# Substitutions in a nanobody against DinB

The target is the damage-inducible protein DinB from Pseudomonadota.

Target sequence: MLTRYNAWANHRLFNLLASLPPGEPSAKRVTGFGSMVNTLNHAYVVDIIWKAHLESRPHGFTSRITEVEPLLPELREAQTAVDRWYIDYALMLTEQAHDEAIPFKFVDGGAGIMTRGEMLLHVVNHKTYHRGYVADLLYQIGSRPPVMDLPVFLRDGERRA

Starting nanobody, numbered sequentially along the chain: QVQLVESGGGLVQAGDSLRVSCAGSGFDFSVDPMGWFRQAPGKEREFVASILGIFIKKYADSVRGRFTISRDNAESMMYLQMNSLKPEDTAVYYCAALVFIPRPGGPGRVERYWGQGTQVTVSS

Backbone model:
């Protein structure tokens, strides 16, 4: 359910960003990651890092952001694909596999252990956090962000399907 | 069946450019990491470049600024554009992928796949 919510929220946000004047999503802002696109790019990189942890393989990142900021259409395509992967991955897990504790290393090299369920929750929670920053940047330019609340997803998407 | 097939190798002169290609099939080209490795005679296979998604790229220091990795998801192709070639770039170039394989009742697993390689020869 949460991975489907996450994809739904991302889809709505990217649709709005695609409707803005060209260059507006990439425009420099006073914010932690410099632009709307780079904020979502950071969140995408985190999704890819945790995908690698779930797959028990190295991810190769030394940072949680890319050297070059992607174009909005590139990031949208990439986020859509990884959101589908997370939906499919979560769907195939048994309750036992979901609750299994998996060792991993943080990007800084520190050791960690989390269940697959906790990793999936982290991905959704972290994305929600950064979608909030982008929503605030939209308000600052006089745009209204889309409604991305979980109860709206449950009313209009999950329960109507 | 995951398959990777390289093409585009050949003999070129130092300073020339060459593009090698990798055709992939049997997996989701857009989410699985892919890359290029090379093996010169008498040496171990070494990393050249990798791509994840369409814009996350890494390069070995020896090729940075000269080589460009790219992909075309619609055609299921990955490319390595090699510019300013040097004799030391002479090697068999391999494409590789780390492919997530779903498993019924389990979490799935990642498997590594290699192509057959394509020869690149740079004469001085």
């Amino acid at each position: 359910m949460l991975t489907r919510y996450n994809a739904w929220a991302n889809h709505r946000l990217f649709n709005l960003l695609a409707s803005l004047p060209p260059g507006e999503p990439s425009a420099k802002r006073v914010t932690g990651f410099g632009s709307m696109v780079n904020t979502l790019n950071h969140a995408y990189v985190v999704d890819i890092i945790w995908k690698a942890h779930l797959e028990s393989r190295p991810h190769g990142f030394t940072s949680r952001i890319t050297e070059v900021e992607p174009l909005l259409p590139e990031l949208r395509e990439a986020q859509t694909a990884v959101d589908r992967w997370y939906i499919d991955y979560a769907l195939m897990l048994t309750e036992q596999a979901h609750d299994e504790a998996i060792p991993f290393k943080f990007v800084d090299g520190g050791a960690g252990i989390m269940t697959r369920g906790e990793m999936l929750l982290h991905v959704v929670n972290h994305k929600t956090y950064h979608r909030g920053y982008v929503a605030d940047l939209l308000y600052q330019i006089g745009s209204r962000p889309p409604v991305m609340d979980l109860p709206v997803f449950l009313r209009d998407g999950e329960r109507r399907a | 069946q995951v398959q990777l097939v390289e093409s585009g190798g050949g003999l070129v002169q130092a300073g020339d450019s060459l593009r090698v290609s990798c055709a992939g099939s049997g997996f989701d080209f857009s989410v699985d990491p892919m890359g290029w490795f090379r093996q010169a005679p008498g040496k171990e296979r070494e990393f050249v470049a990798s791509i994840l998604g369409i814009f996350i790229k890494k390069y070995a220091d020896s090729v940075r600024g000269r080589f460009t990795i790219s992909r075309d998801n619609a055609e299921s192709m990955m490319y390595l554009q090699m510019n300013s070639l040097k004799p030391e770039d002479t090697a068999v170039y391999y494409c590789a992928a780390l492919v997530f394989i779903p498993r019924p009742g389990g979490p799935g697993r990642v498997e590594r796949y290699w192509g057959q390689g394509t020869q690149v020869t740079v004469s001085s």

All structures and effects on binding described here are computed predictions, not laboratory measurements.

1. With threonine in place of the nanobody's Ile54, tyrosine in place of Ile56 and proline in place of Phe100, interaction with DinB is predicted to be strongly disfavoured. In the starting design, which is the initial baseline, Ile54 rests against target Glu74, Ile56 against target Tyr44, Phe61 and Thr66, and Phe100 against target Glu55, Trp85, Tyr89 and Met92. The variant cannot be placed reliably, and no single substitution can be blamed.

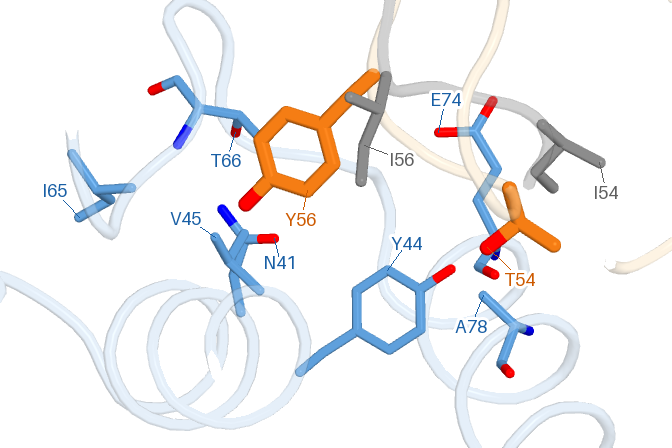
Tyr56 and Thr54 are overlaid on the baseline pose near target Tyr44, Thr66 and Glu74, with old side chains gray, new ones orange and target residues blue. In every panel, a dashed line is a polar contact in that particular model; the text follows the consensus of the predictions, so the two can differ.

2. When it comes to proline in place of Ile56, predicted binding gets much worse. No dependable complex emerges. Proline restricts the backbone and lacks an amide hydrogen, so it may distort the stretch of CDR2 that meets target Tyr44 and Phe61.

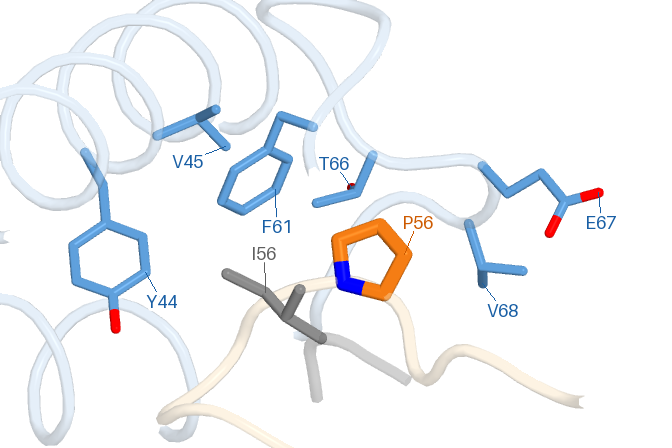
Proline in place of Ile56 is overlaid on the baseline pose beside target Tyr44, Phe61 and Thr66.

3. For tyrosine in place of Asp32, the model expects binding to fall sharply. This CDR1 aspartate forms a salt bridge with target Lys51, although it also lies near the like charge of target Glu55. The variant's position is uncertain, leaving open whether lost charge or added bulk is responsible.

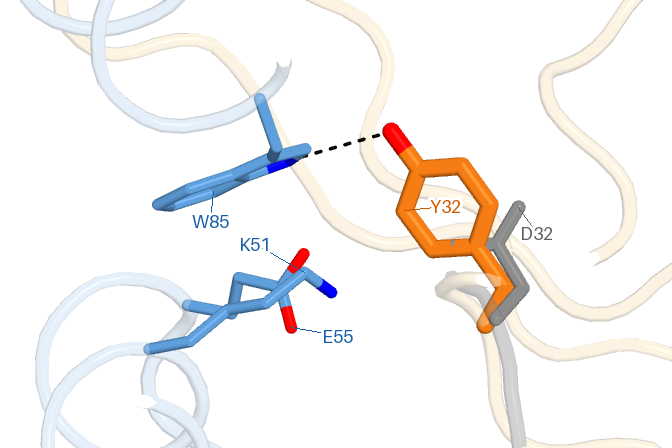
Tyrosine in place of Asp32 is shown with target Lys51, Glu55 and Trp85.

4. With aspartate in place of Leu52 and glutamine in place of Lys58, the modelled interaction is disfavoured. Gln58 preserves a hydrogen bond to the backbone of target Gly60, while Asp52 trades leucine's contacts with target Ile48 and Phe61 for a salt bridge to target Arg57. Contacts also shift at nanobody Ile56 and in CDR3. The new charge pair plausibly fails to repay the lost hydrophobic packing.

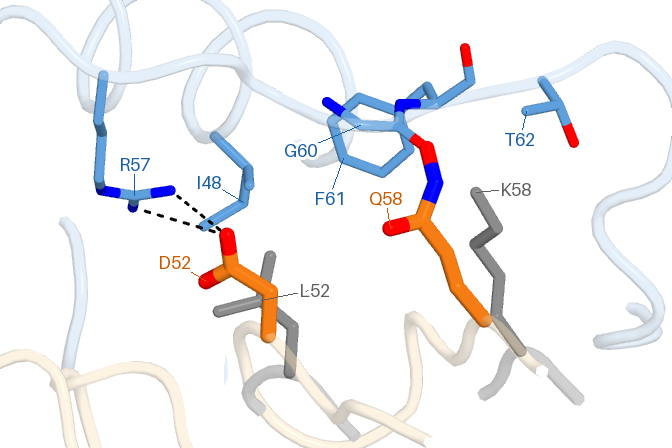
The substituted Asp52 and Gln58 appear with target Ile48, Arg57, Gly60 and Phe61.

5. As for tyrosine in place of Phe100 and phenylalanine in place of Pro102, predicted binding gets better. Tyr100 keeps the contacts with target Glu55, Trp85 and Tyr89 but leaves Met92. Where proline only grazes target Met92, Phe102 lies against target Trp85, Asp88 and Tyr89, and nanobody Gly106 gains a backbone hydrogen bond with that methionine. Fuller coverage of the aromatic patch by CDR3 is a likely explanation. Both substitutions enter the baseline.

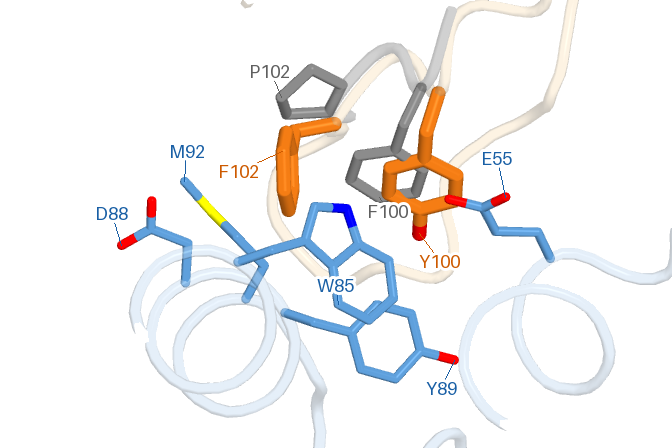
The substituted Tyr100 and Phe102 appear with target Glu55, Trp85, Asp88, Tyr89 and Met92.

6. For asparagine in place of Ser30, arginine in place of Pro104 and threonine in place of Val110, the model expects binding to rise. Ser30 scarcely reaches target Ala81, whereas Asn30 rests on it and hydrogen-bonds to target Glu77. Thr110 replaces valine's packing against target Glu55 and Arg57 with a hydrogen bond to Glu55. Position 104 still only brushes target Met92. Elsewhere, nanobody Val31 gains contact with target Val82, and Asp32 loses both its salt bridge and its like-charge neighbour. Hydrogen-bond donors facing carboxylates may explain the gain, though no substitution is isolated. All three are carried forward.

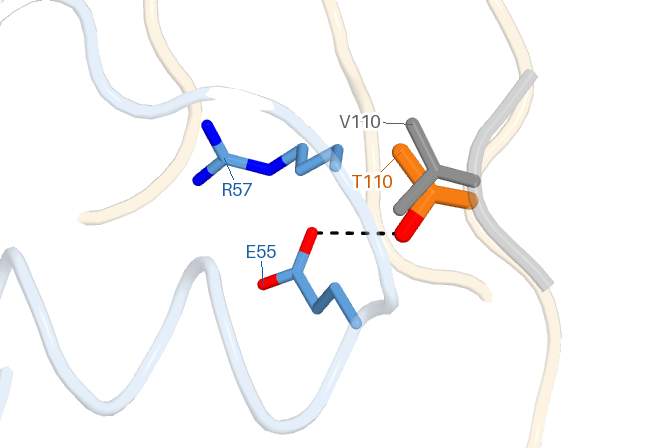
Threonine in place of Val110 is shown with target Glu55 and Arg57.

7. With histidine in place of Lys58, the predicted interaction is essentially unaffected. The lysine, which in this baseline hydrogen-bonds to the backbone of target His59, gives way to a ring lying against target Gly60 and Phe61. The exchange appears roughly even, and the baseline keeps lysine.

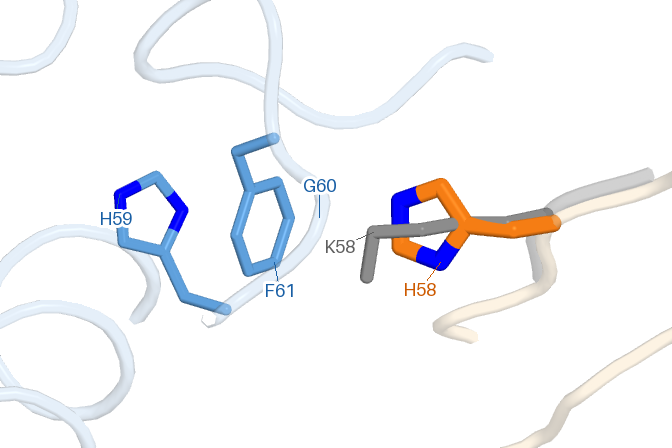
Histidine in place of Lys58 is shown with target His59, Gly60 and Phe61.

8. When it comes to valine in place of Phe102, modelled binding gets much worse. The nanobody no longer has a reliable placement. Valine is hydrophobic but probably too short to span target Trp85, Asp88 and Tyr89, which suggests that the broad ring matters here.

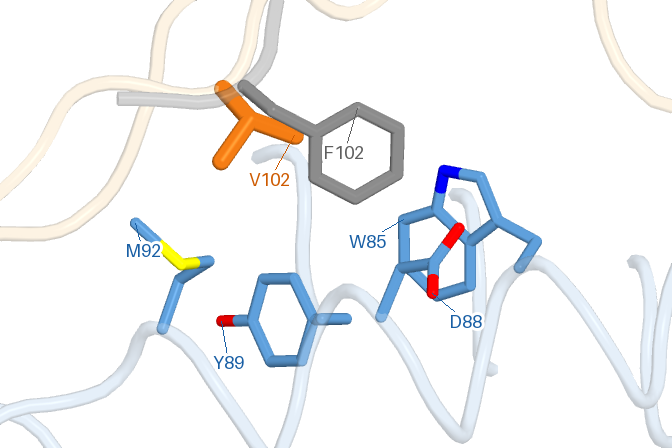
Valine in place of Phe102 is shown with target Trp85, Asp88, Tyr89 and Met92.

9. For tyrosine in place of Ile54 and arginine in place of Tyr100, the model expects binding to fall steeply. Tyr54 meets target Glu74 much as isoleucine does. Arg100 stays against target Glu55 but gives up Trp85 and Tyr89. That lost aromatic packing is the likelier cause, and new contacts from nanobody Asn30 and Pro107 do not make up for it.

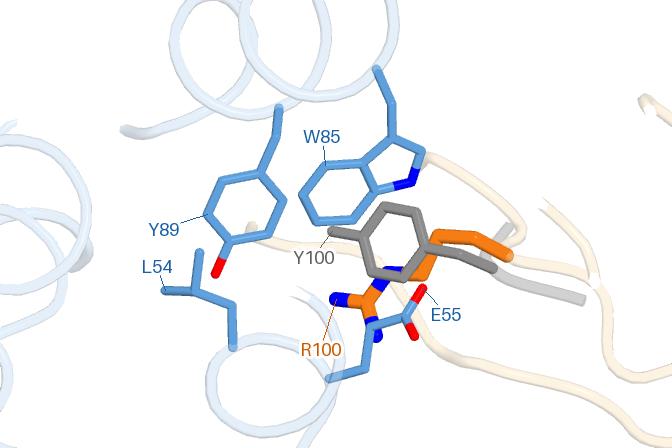
Arginine in place of Tyr100 is shown with target Glu55, Trp85 and Tyr89.

10. With valine in place of Lys58, arginine in place of Leu98 and asparagine in place of Thr110, interaction is predicted to be disfavoured. Val58 loses the hydrogen bond to target His59 and finds no lasting partner. Leu98 hardly meets target Arg57, but Arg98 presses a like charge against it. These costs seem to outweigh the hydrogen bonds from Asn110 to the side chain and backbone of target Glu55.

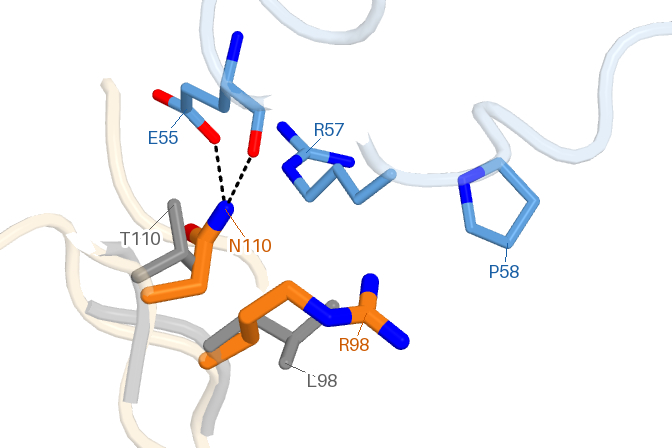
The substituted Arg98 and Asn110 appear with target Glu55, Arg57 and Pro58.

11. As for glutamate in place of Tyr100 and serine in place of Gly105, predicted binding gets far worse. There is no trustworthy arrangement to inspect. Glutamate removes the ring and would bring negative charge near target Glu55, while serine may disturb the turn where Gly105 hydrogen-bonds to the backbone of target Met92.

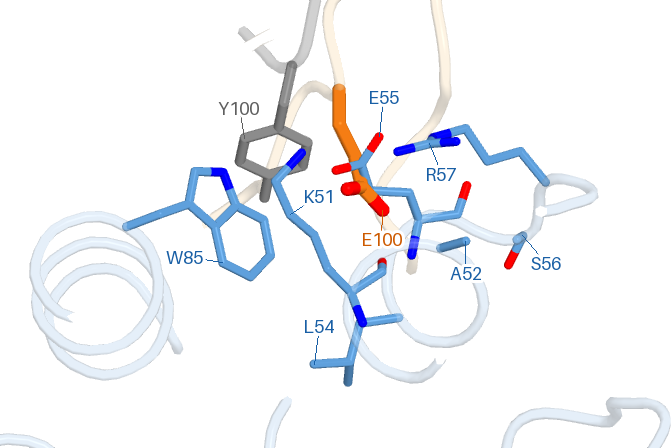
Glutamate in place of Tyr100 is overlaid on the baseline pose near target Lys51, Glu55 and Trp85.

12. For leucine in place of both Tyr100 and Arg104, the model expects binding to fall greatly. It finds no convincing complex. Since Arg104 only skims target Met92, suspicion falls on position 100, where an aliphatic side chain may be a poor replacement for a flat ring against target Trp85 and Tyr89.

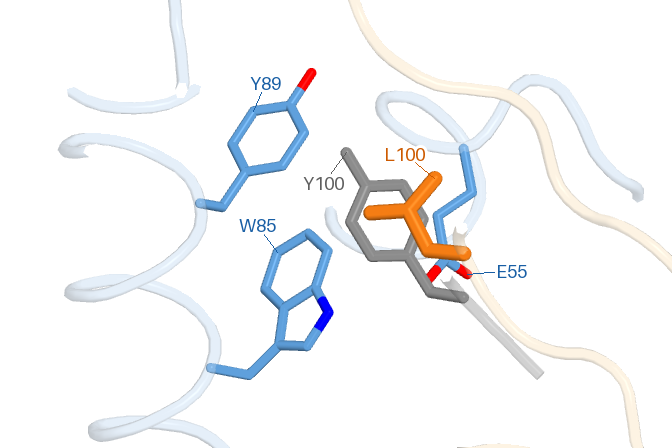
Leucine in place of Tyr100 is shown with target Glu55, Trp85 and Tyr89.

13. With isoleucine in place of Val31 and phenylalanine in place of Ile56, the computed interaction is disfavoured. Ile31 retains valine's contacts and adds target Ile48, while Phe56 keeps target Phe61 but exchanges Tyr44 for Gly60. Nanobody Asp32 regains its salt bridge, yet Asn30 shifts from target Glu77 and Ala81 to Tyr44 and Ala78, and Ile54 leaves target Glu74. The larger side chains may displace their neighbours from more useful positions.

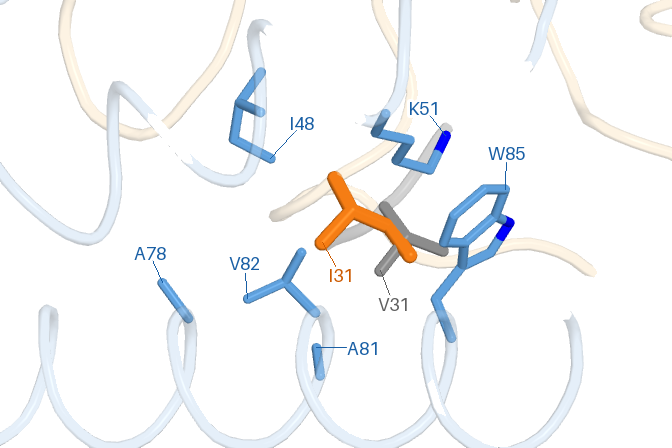
Isoleucine in place of Val31 is shown with target Ile48, Lys51, Ala81, Val82 and Trp85.

14. When it comes to threonine in place of Ile54, predicted binding gets better. Isoleucine merely leans on target Glu74, whereas threonine, also branched near the backbone, has a hydroxyl that hydrogen-bonds to it. A polar partner probably suits this carboxylate better, and Thr54 joins the baseline. The same substitution occurs in variant 1, so the loss there more likely stems from its companions.

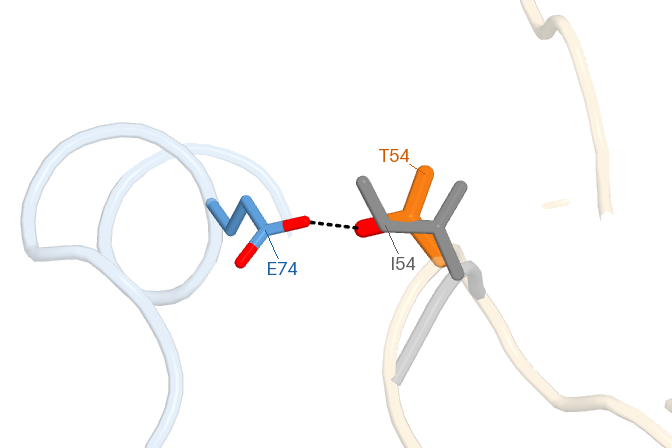
Threonine in place of Ile54 is shown with target Glu74.

15. For valine in place of Gly105 and arginine in place of Pro107, the model expects binding to fall. Val105 touches target Thr94 but forfeits the backbone hydrogen bond with target Met92. Arg107 makes no persistent contact, whereas proline sits against target Leu93 and Arg116. Glycine's flexibility and proline's rigidity may together shape this part of CDR3 to the surface.

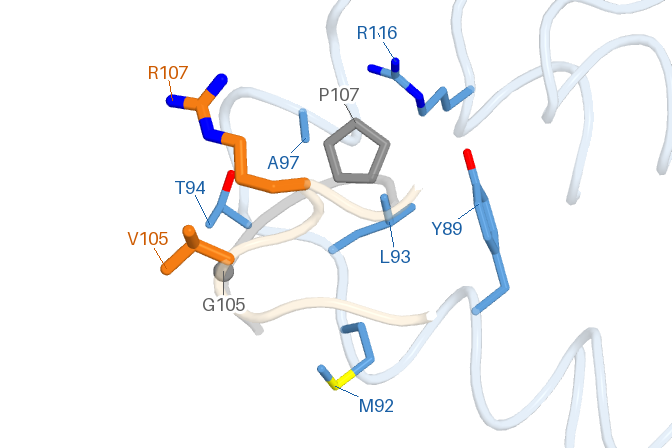
The substituted Val105 and Arg107 appear with target Met92, Leu93, Thr94 and Arg116.

16. With phenylalanine in place of Pro33, arginine in place of Tyr100 and tyrosine in place of Arg103, interaction is expected to be strongly disfavoured. In the baseline, Pro33 and Arg103 make only glancing contact with target Arg57 and Met92, respectively. The variant cannot be positioned with confidence, so contacts do not settle the cause, but removing the ring at position 100 again accompanies a large loss.

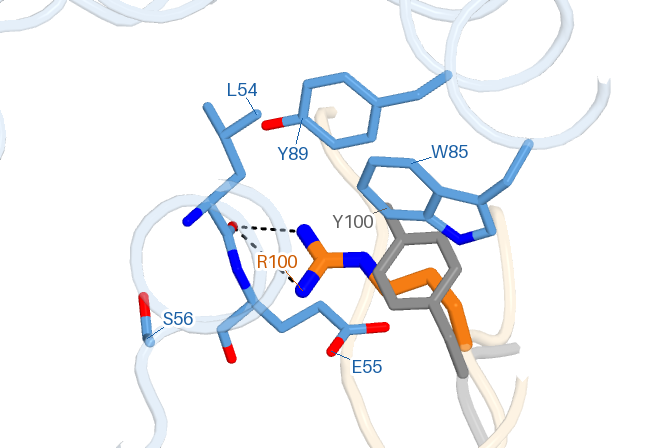
Arginine in place of Tyr100 is shown with target Leu54, Glu55, Trp85 and Tyr89.

The best design is variant 14, which is predicted to bind far better than the starting nanobody. It carries Asn30, Thr54, Tyr100, Phe102, Arg104 and Thr110, and its interface is modelled with confidence.

Final sequence: QVQLVESGGGLVQAGDSLRVSCAGSGFDFNVDPMGWFRQAPGKEREFVASILGTFIKKYADSVRGRFTISRDNAESMMYLQMNSLKPEDTAVYYCAALVYIFRRGGPGRTERYWGQGTQVTVSS

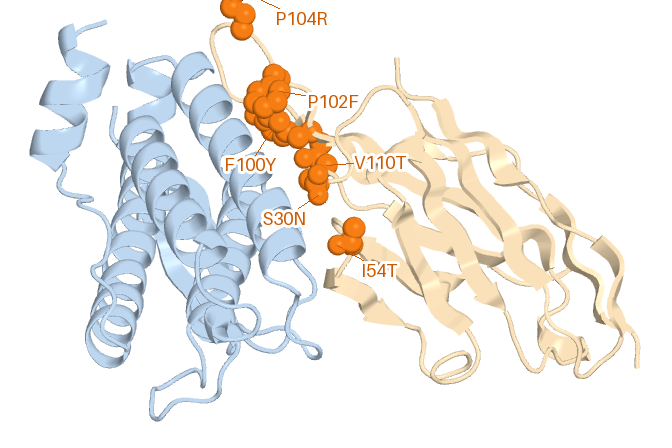
The whole final complex shows DinB in pale blue and the nanobody in pale orange, with side chains that differ from the start as orange spheres.

Against DinB, the predictions favour aromatic rings at nanobody positions 100 and 102, covering target Trp85 and Tyr89. They also favour compact hydrogen-bond donors at positions 30, 54 and 110, facing target Glu77, Glu74 and Glu55, although only Thr54 is tested alone.

Nanobody Val31, Leu52, Phe55 and Ile56 supply hydrophobic packing, with Phe55 contacting a broad surface but never varied. Gly105, Gly106 and Pro107 fit CDR3 against target Met92, Leu93 and Arg116, and position 58 accepts lysine or histidine.

The predictions argue against removing either CDR3 ring, or placing proline at 56 or tyrosine at 32. With less certainty, because these substitutions come in groups, they also discourage negative charge at 52, positive charge beside target Arg57, and extra bulk at 31, 56, 105 or 107.